Editing a nanobody against an HMG box protein from Oikopleura dioica

The target was an HMG box domain-containing protein from Oikopleura dioica, possibly just one domain of it, and the binder was a 117-residue nanobody.

Target sequence: MGRAKKDPNAPKRPQTAFFLFAADNRADAKKCLPEGSRVSEVAKKLGVMWKEVDAKTKEKYQSQAEENKAKYAEEMEAYRNSQAVTANDSE

Starting nanobody: QVQLVESGGGLVQAGGSLRLSCAASGIDFSKYQLAWYRQDPGKQRALVARISIGGNAVYDDSVKGRFTISRDNAKNTVHLQMNSLKPEDTAVYYCNALDLSTLRFYWGQGTQVTVSS

Modelled complex:
């Protein structure tokens, strides 16, 4: 029974490099598809665009995702410290 | 067991330079994102500089152009070259390693940097 219920105040896990790319490119992907295309078809198009993107652009999003992971780790430490005051009893 | 050990801190006059070093045992730095943080009294630690596994560096705006982070994976070390130091750079500086798969931090014990006017 070591699992706690999810806390809505806990930091949210960081988005992947692909997700960051997709957020920036969703409108362009939609323009390549028929009007009214399903969300799944837009996602498929974004996946193709991501596989074909130049290496410099891919590295940009991967670097952003790494920065977001570091920020998440910072936020999690602050969150745990605020929740675990009694758990920090002296060793 | 993991241990990060900082060195190179001290007292320096404004305009001077220091080079901070951090050596690791128990982990292979080549697999970690590395960083330097600073802590002012009564505040949370703040990012100064970060360097990715691939060597891409990011800096706090207040230190851009003056500080340089670098890594030497063969020696299992990370460094912070601090040039054009200002009194506001005075703080305890901490070495930090982040495992990107577990999102777990390792911290050093800190080294004091004091910049006199």
């Amino acid at each position: 029974m070591g699992r706690a219920k999810k806390d809505p105040n806990a930091p949210k896990r960081p988005q992947t490099a692909f997700f960051l790319f997709a957020a920036d490119n969703r409108a362009d992907a939609k323009k390549c598809l028929p009007e009214g295309s399903r969300v799944s078809e837009v996602a498929k198009k974004l996946g193709v665009m991501w596989k074909e993107v130049d290496a410099k652009t891919k590295e940009k999003y991967q670097s952003q995702a790494e920065e977001n992971k570091a920020k998440y780790a910072e936020e999690m430490e602050a969150y745990r410290n605020s929740q675990a005051v009694t758990a920090n009893d002296s060793e | 067991q993991v241990q990060l050990v900082e060195s190179g801190g001290g007292l320096v006059q404004a305009g001077g330079s220091l080079r901070l070093s951090c050596a690791a045992s128990g982990i292979d730095f080549s697999k970690y994102q590395l960083a330097w943080y600073r802590q002012d009294p009564g505040k949370q630690r703040a990012l100064v500089a970060r360097i990715s596994i691939g060597g891409n560096a990011v800096y706090d705006d207040s230190v851009k152009g003056r500080f340089t982070i670098s890594r030497d994976n063969a020696k299992n070390t990370v460094h912070l070259q601090m040039n054009s130091l200002k009194p506001e750079d005075t703080a305890v500086y901490y070495c930090n390693a982040l495992d990107l798969s577990t999102l777990r931090f390792y911290w050093g014990q800190g080294t004091q940097v004091t910049v006199s006017s």

The site lay on a helical, glutamate-rich surface of the target. Residues are numbered sequentially along each chain, not by an antibody scheme, and every edit was made in the nanobody. The structures and effects on binding described here are a computer model's estimates, and none was measured.

At the start, the nanobody's CDR3 laid Leu98, Leu100, Leu103 and Phe105 along the target from Lys69 to Glu77. Its Gln33 (CDR1) hydrogen-bonded to the backbone of target Glu66, Asn56 (CDR2) bonded to target Ser63, and Arg50 (CDR2) formed a salt bridge with target Glu74. Framework residues Tyr37 and Trp107 bonded to target Glu74 and Glu77, respectively. Each mutant was compared with the working design, meaning the best so far.

1. With tyrosine in place of Ser52 and threonine in place of Leu103, the predicted strength of binding shrank. Ser52, in CDR2, had only grazed target Glu66, while Leu103 had rested against target Lys69 and Tyr72. The mutant could not be placed reliably, so any explanation is an inference: polar threonine may have suited that patch poorly, or tyrosine may have been too bulky.

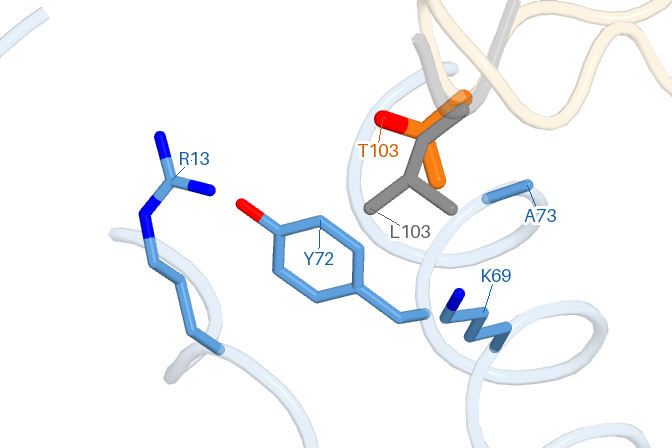
Threonine in place of Leu103 near target Lys69, Tyr72 and Ala73, with the old side chain gray, the new one orange and target residues blue. Throughout, dashed lines are the polar contacts of just the one model drawn; a bond that most other predictions lack is treated as absent in the text.

2. As a result of glutamine in place of Ile53 and valine in place of Phe105, predicted affinity was lost. Ile53, in CDR2, had brushed target Glu66, and Phe105 had covered target Ala73, Glu74 and Glu77. No dependable pose emerged, but valine was perhaps too short to span that surface.

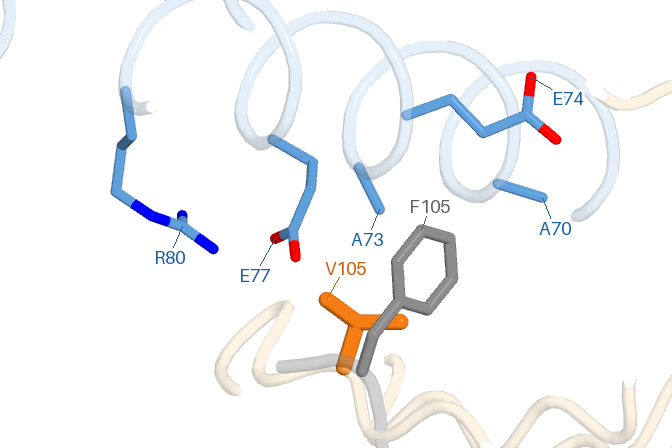
Valine in place of Phe105 near target Ala73, Glu74 and Glu77.

3. Proline in place of Leu98, threonine in place of Leu100 and leucine in place of Phe105 weakened modelled binding. The two original leucines had leaned on target Lys69, with Leu98 also reaching Ala70. The new binding arrangement was uncertain. Trimming three nonpolar side chains, while constraining the backbone with proline, may have unsettled CDR3.

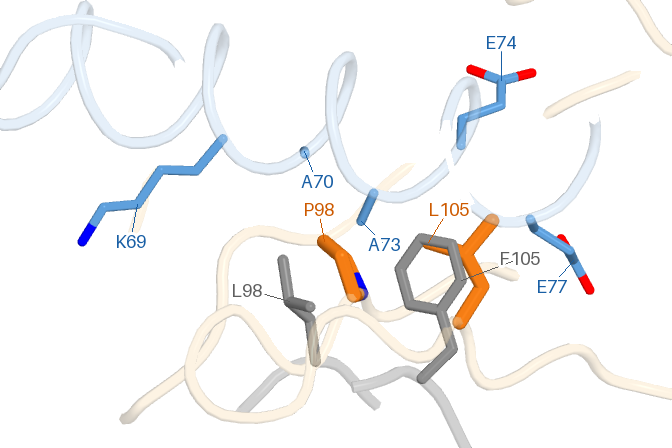
Proline in place of Leu98 and leucine in place of Phe105 near target Lys69, Ala70, Ala73 and Glu77.

4. Predicted affinity with leucine in place of both Gln33 and Phe105 turned out about the same. Leu33 exchanged a hydrogen bond to target Glu66 for nonpolar contact, and Leu105 touched the same target residues as phenylalanine. Arg50 lost its salt bridge, which suggested that the bridge was dispensable. The working design was retained.

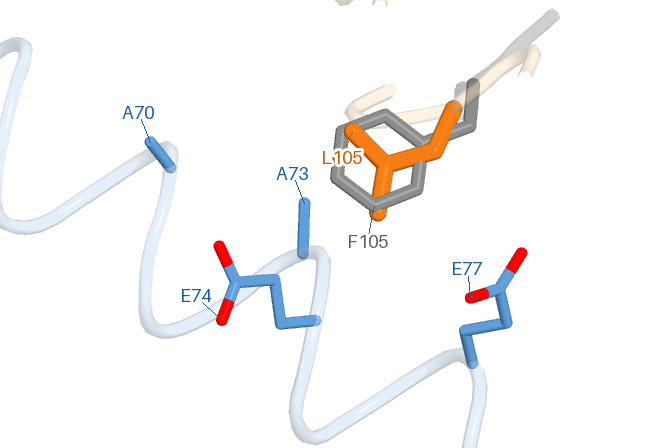
Leucine in place of Phe105 near target Ala73, Glu74 and Glu77.

5. For the mutant with serine in place of Arg50, tryptophan in place of Leu103 and tyrosine in place of Phe105, expected binding declined. Arg50 had contacted target Ala70 as well as Glu74. Without a trustworthy pose the cause stayed open, though the larger CDR3 side chains may have crowded the helix.

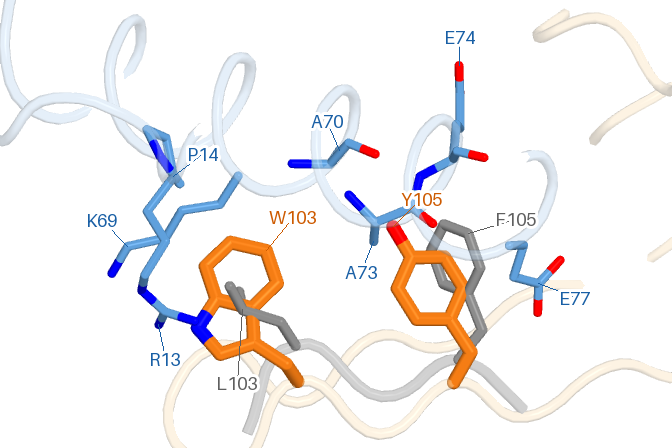
Tryptophan in place of Leu103 and tyrosine in place of Phe105, laid onto the earlier pose near target Lys69, Ala73 and Glu77.

6. Tyrosine in place of Arg50 and arginine in place of Ser52 cost predicted affinity. The edits removed the charge paired with target Glu74 and put a long side chain near target Glu66. The model settled on no clear complex, so moving a positive charge along this acidic surface had brought no evident benefit.

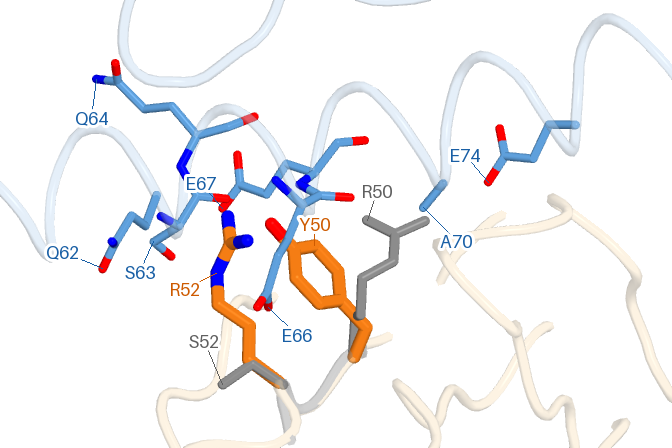
Tyrosine in place of Arg50 and arginine in place of Ser52, laid onto the earlier pose near target Ser63, Glu66, Glu67 and Glu74.

7. With tyrosine in place of Gly54 and valine in place of Leu103, modelled binding improved. Gly54, in CDR2, had made no lasting contact, whereas tyrosine lay against target Glu59 and Gln62 and hydrogen-bonded to the latter. Val103 kept target Lys69 and Tyr72 and added Ala73. Ile53 also settled against target Glu66, and the Leu100 backbone bonded to target Lys69. A longer, closer-fitting interface probably explained the gain, and both edits entered the working design.

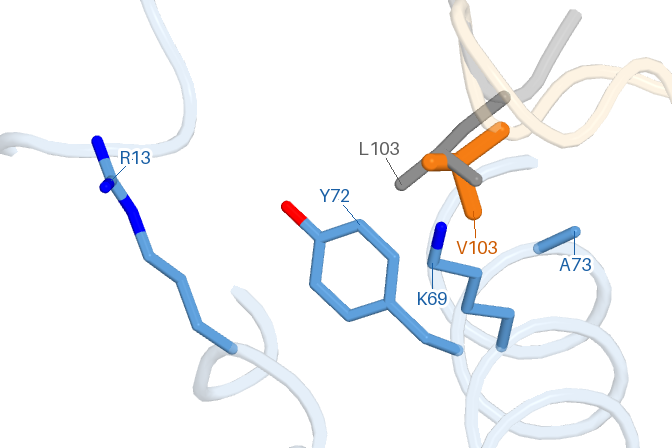
Valine in place of Leu103 near target Lys69, Tyr72 and Ala73.

8. Predicted affinity with tyrosine in place of Gln33 and glycine in place of Tyr54 turned out far lower. Gone were the ring that met target Glu59 and Gln62 and the glutamine that bonded to target Glu66, and no convincing pose remained. Since the starting design had tolerated Gly54, Tyr33 may have shared the blame.

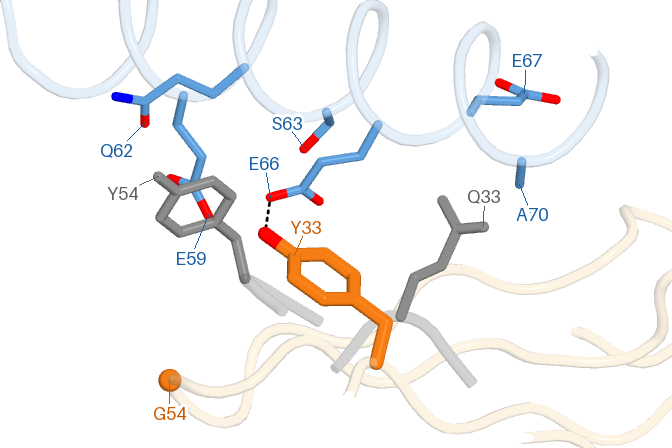
Tyrosine in place of Gln33 and glycine in place of Tyr54 near target Glu59, Gln62 and Glu66.

9. For the mutant with asparagine in place of Arg50, isoleucine in place of Thr102 and glutamate in place of Arg104, predicted binding grew stronger. Arg104, in CDR3, had pressed against target Arg80, positive against positive, and glutamate made this a salt bridge. Asn50 gave up the bridge to target Glu74 and only skimmed Glu67, while Val103 slipped off target Ala73. Neither residue at 102 made steady contact. The charge reversal was the likeliest explanation, though it was not tested alone. All three edits were carried forward.

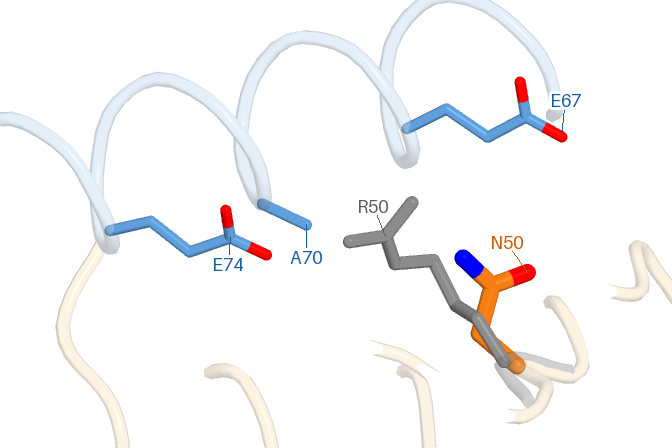
Asparagine in place of Arg50 near target Glu67, Ala70 and Glu74.

10. As a result of lysine in place of Asn50 and tryptophan in place of Ser52, much predicted affinity was lost. Ser52 had by now formed a hydrogen bond with target Ser63. Lysine might have complemented nearby target Glu67, but the mutant found no reliable fit, possibly because tryptophan lacked room.

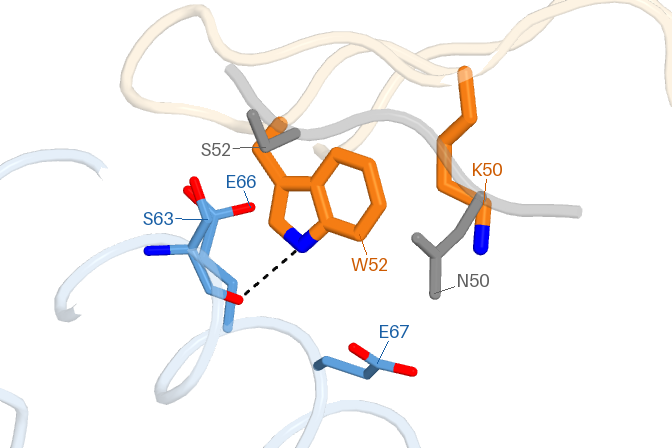
Lysine in place of Asn50 and tryptophan in place of Ser52 near target Ser63, Glu66 and Glu67.

11. Tyrosine in place of Gln33, serine in place of Tyr54 and tryptophan in place of Val103 greatly weakened modelled binding. The edits removed the ring beside target Gln62 and added bulk near target Glu66 and Lys69. Any of them could have mattered, as the resulting pose was too uncertain to read.

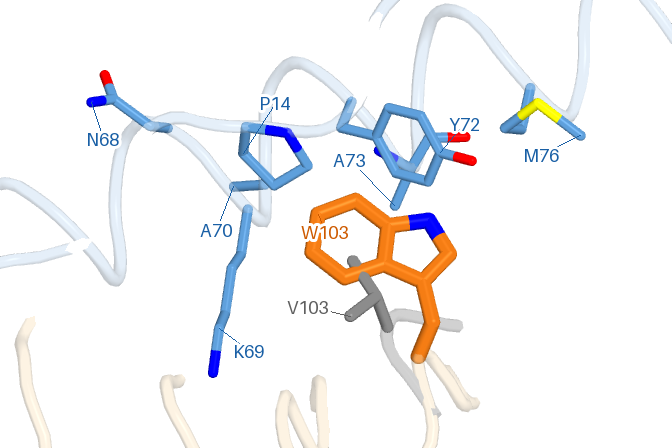
Tryptophan in place of Val103, laid onto the earlier pose near target Lys69, Tyr72 and Ala73.

12. Expected affinity with tryptophan in place of Tyr54 and serine in place of Leu100 turned out much lower. Leu100 had rested on target Glu66 while its backbone bonded to Lys69. The complex could not be modelled with confidence. Serine offered little nonpolar surface, and tryptophan, though aromatic, lacked tyrosine's hydroxyl and shape.

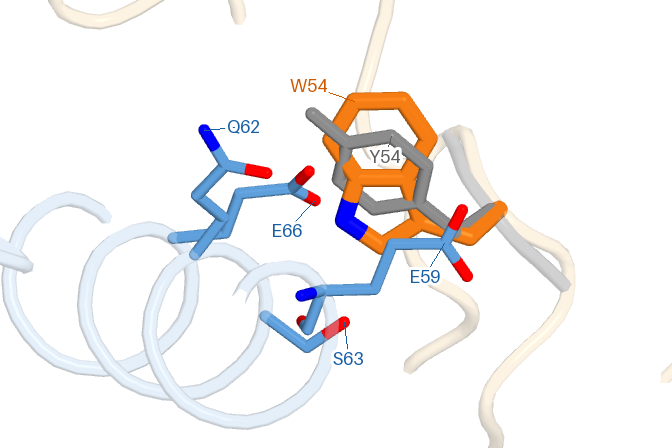
Tryptophan in place of Tyr54, laid onto the earlier pose near target Glu59, Gln62 and Ser63.

13. With arginine in place of Gln33 and histidine in place of Asn56, the predicted strength of binding rose. Gln33 had been only loosely touching target Glu66, Glu67 and Ala70. Arginine lay against Glu66 and Ala70 and formed a salt bridge with Glu67, a plausible benefit of a long, positive side chain on an acidic patch. His56 traded a hydrogen bond to target Ser63 for surface contact. Both edits joined the working design.

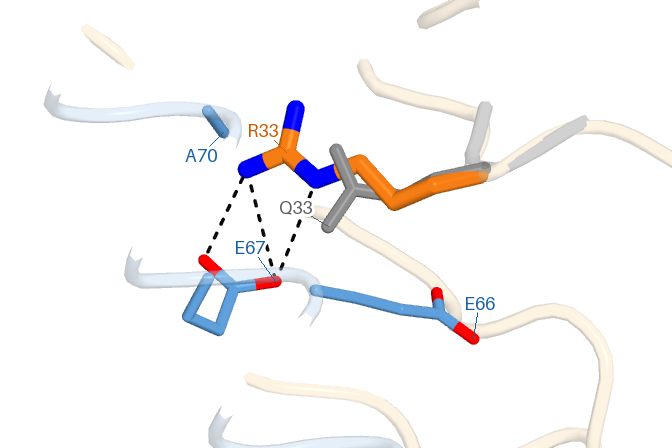
Arginine in place of Gln33 near target Glu66, Glu67 and Ala70.

14. Threonine in place of Asn50, isoleucine in place of Leu98 and alanine in place of Glu104 caused a large loss of predicted affinity. Thr50 preserved the hydrogen bond that Asn50 now made to target Glu67. However, Ala104 could not pair with target Arg80, Ile98 lost target Lys69, Val103 left target Lys69 and Tyr72, and Arg33 left target Ala70. New Leu100 contacts with target Lys69 and Ala70 apparently did not compensate.

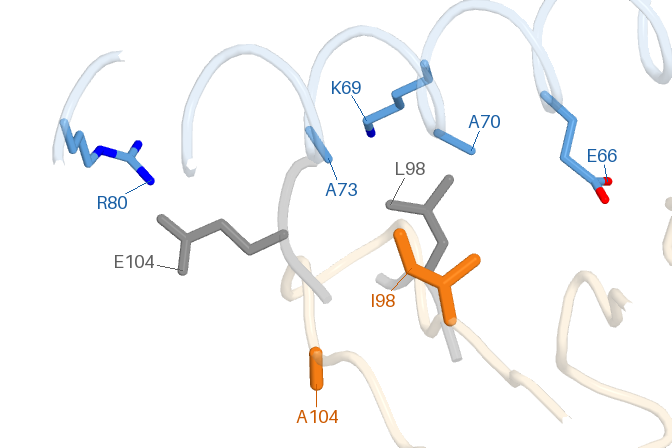
Isoleucine in place of Leu98 and alanine in place of Glu104 near target Lys69, Ala70 and Arg80.

15. Proline in place of Tyr54 and phenylalanine in place of Leu100 left modelled binding far weaker. Proline still touched target Glu59 but lost Gln62, and His56 came away from target Ser63. Phe100 lay against target Glu66 and Lys69 without the backbone hydrogen bond. Both loops seemed to have loosened their hold.

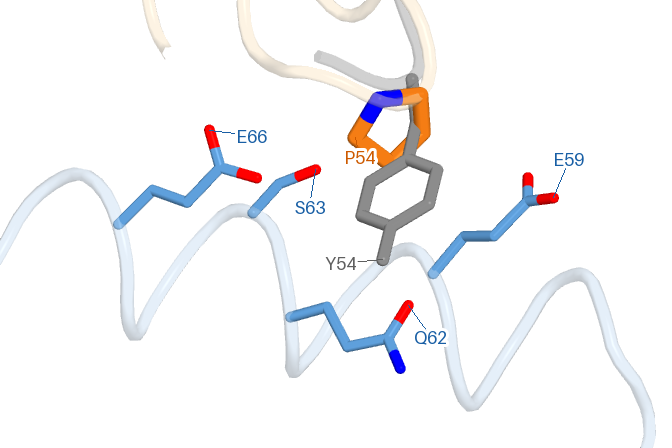
Proline in place of Tyr54 near target Glu59, Gln62 and Ser63.

16. Predicted affinity with serine in place of Asn50 and aspartate in place of Glu104 turned out higher. Ser50 kept the hydrogen bond to target Glu67, and Asp104 kept the salt bridge to target Arg80 despite sitting near the like charge of target Glu77. The nanobody's Val58 gained contact with target Glu67, so the shorter side chains may have allowed a closer approach. Both edits were carried forward.

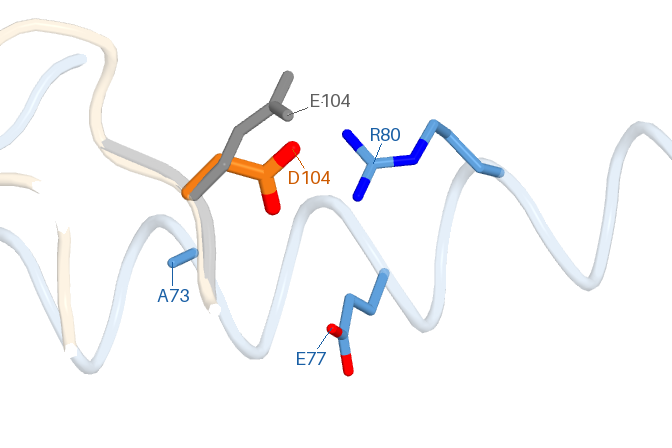
Aspartate in place of Glu104 near target Glu77 and Arg80.

17. For the mutant with tyrosine in place of Arg33 and tryptophan in place of Phe105, expected binding fell sharply. Tyr33 touched target Glu67 but could not form a salt bridge, and Trp105 lost target Ala70 and Glu74. Ser50's hydrogen bond vanished too, and other CDR3 contacts were reshuffled, suggesting that the added rings disturbed the fit.

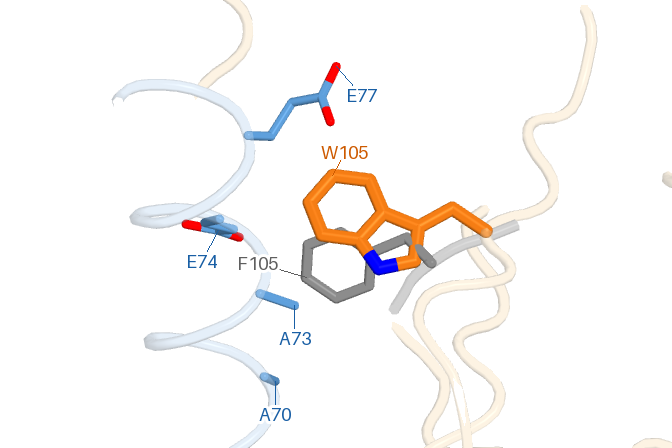
Tryptophan in place of Phe105 near target Ala70, Ala73, Glu74 and Glu77.

18. As a result of methionine in place of Ser50 and leucine in place of Tyr54, predicted affinity dropped steeply. Met50 merely grazed target Glu67, and Leu54 reached target Glu59 but not Gln62. Ser52 and His56 both parted from target Ser63, although Leu100 gained contact with target Lys69. Nonpolar replacements apparently could not sustain CDR2's hydrogen bonds.

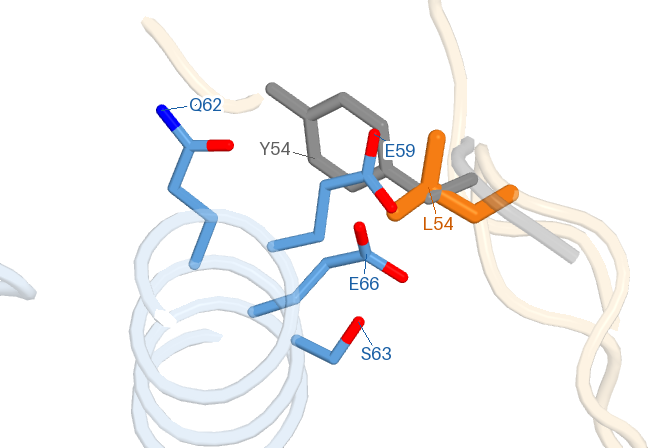
Leucine in place of Tyr54 near target Glu59, Gln62 and Ser63.

19. Serine in place of Arg33 and glycine in place of Ser52 weakened modelled binding greatly. These edits removed the side chains that had paired with target Glu67 and bonded to target Ser63, which may explain why no credible pose was found.

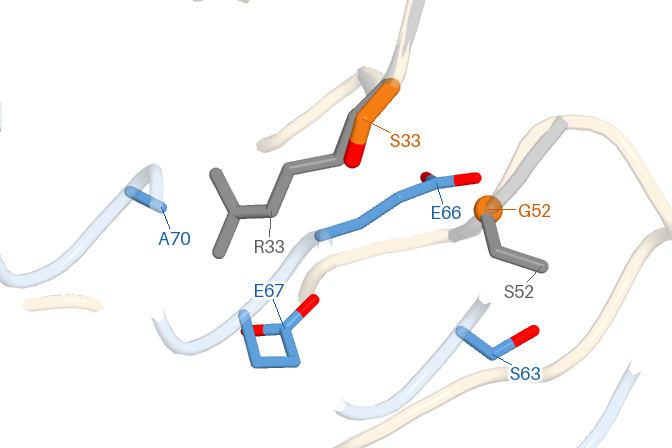
Serine in place of Arg33 and glycine in place of Ser52, laid onto the earlier pose near target Ser63, Glu66 and Glu67.

The best design overall was mutant 16, which differed from the start by Arg33, Ser50, Tyr54, His56, Ile102, Val103 and Asp104. It was predicted to bind far better than the starting nanobody, and its interface was modelled with confidence.

Final nanobody: QVQLVESGGGLVQAGGSLRLSCAASGIDFSKYRLAWYRQDPGKQRALVASISIYGHAVYDDSVKGRFTISRDNAKNTVHLQMNSLKPEDTAVYYCNALDLSIVDFYWGQGTQVTVSS

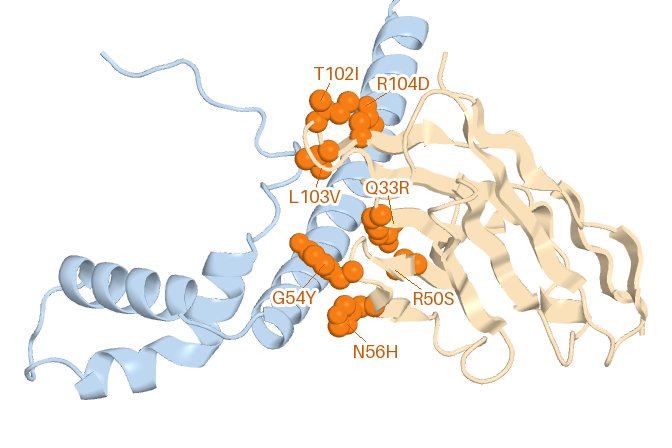
The final complex, with the target pale blue, the nanobody pale orange and the side chains that differ from the start shown as orange spheres.

Because edits always came in groups, the preference at any single position remained an inference. The predictions favored complementary charges: arginine at nanobody position 33 for target Glu67, and an acidic residue at 104 for target Arg80. In CDR2 they favored tyrosine at 54 for target Glu59 and Gln62, and small hydrogen-bonding side chains at 50 and 52 for target Glu67 and Ser63, supported by Ile53, His56 and Val58.

Along the target from Glu66 to Glu77, they favored nonpolar CDR3 side chains: leucine at 98 and 100, valine at 103 and phenylalanine at 105, where leucine also seemed tolerable. Framework Tyr37 and Trp107, never edited, supplied hydrogen bonds to target Glu74 and Glu77. The predictions argued against tyrosine at 33, bulk at 52, tryptophan at 103 or 105, replacing Tyr54 or Leu100, and a positive charge facing target Arg80.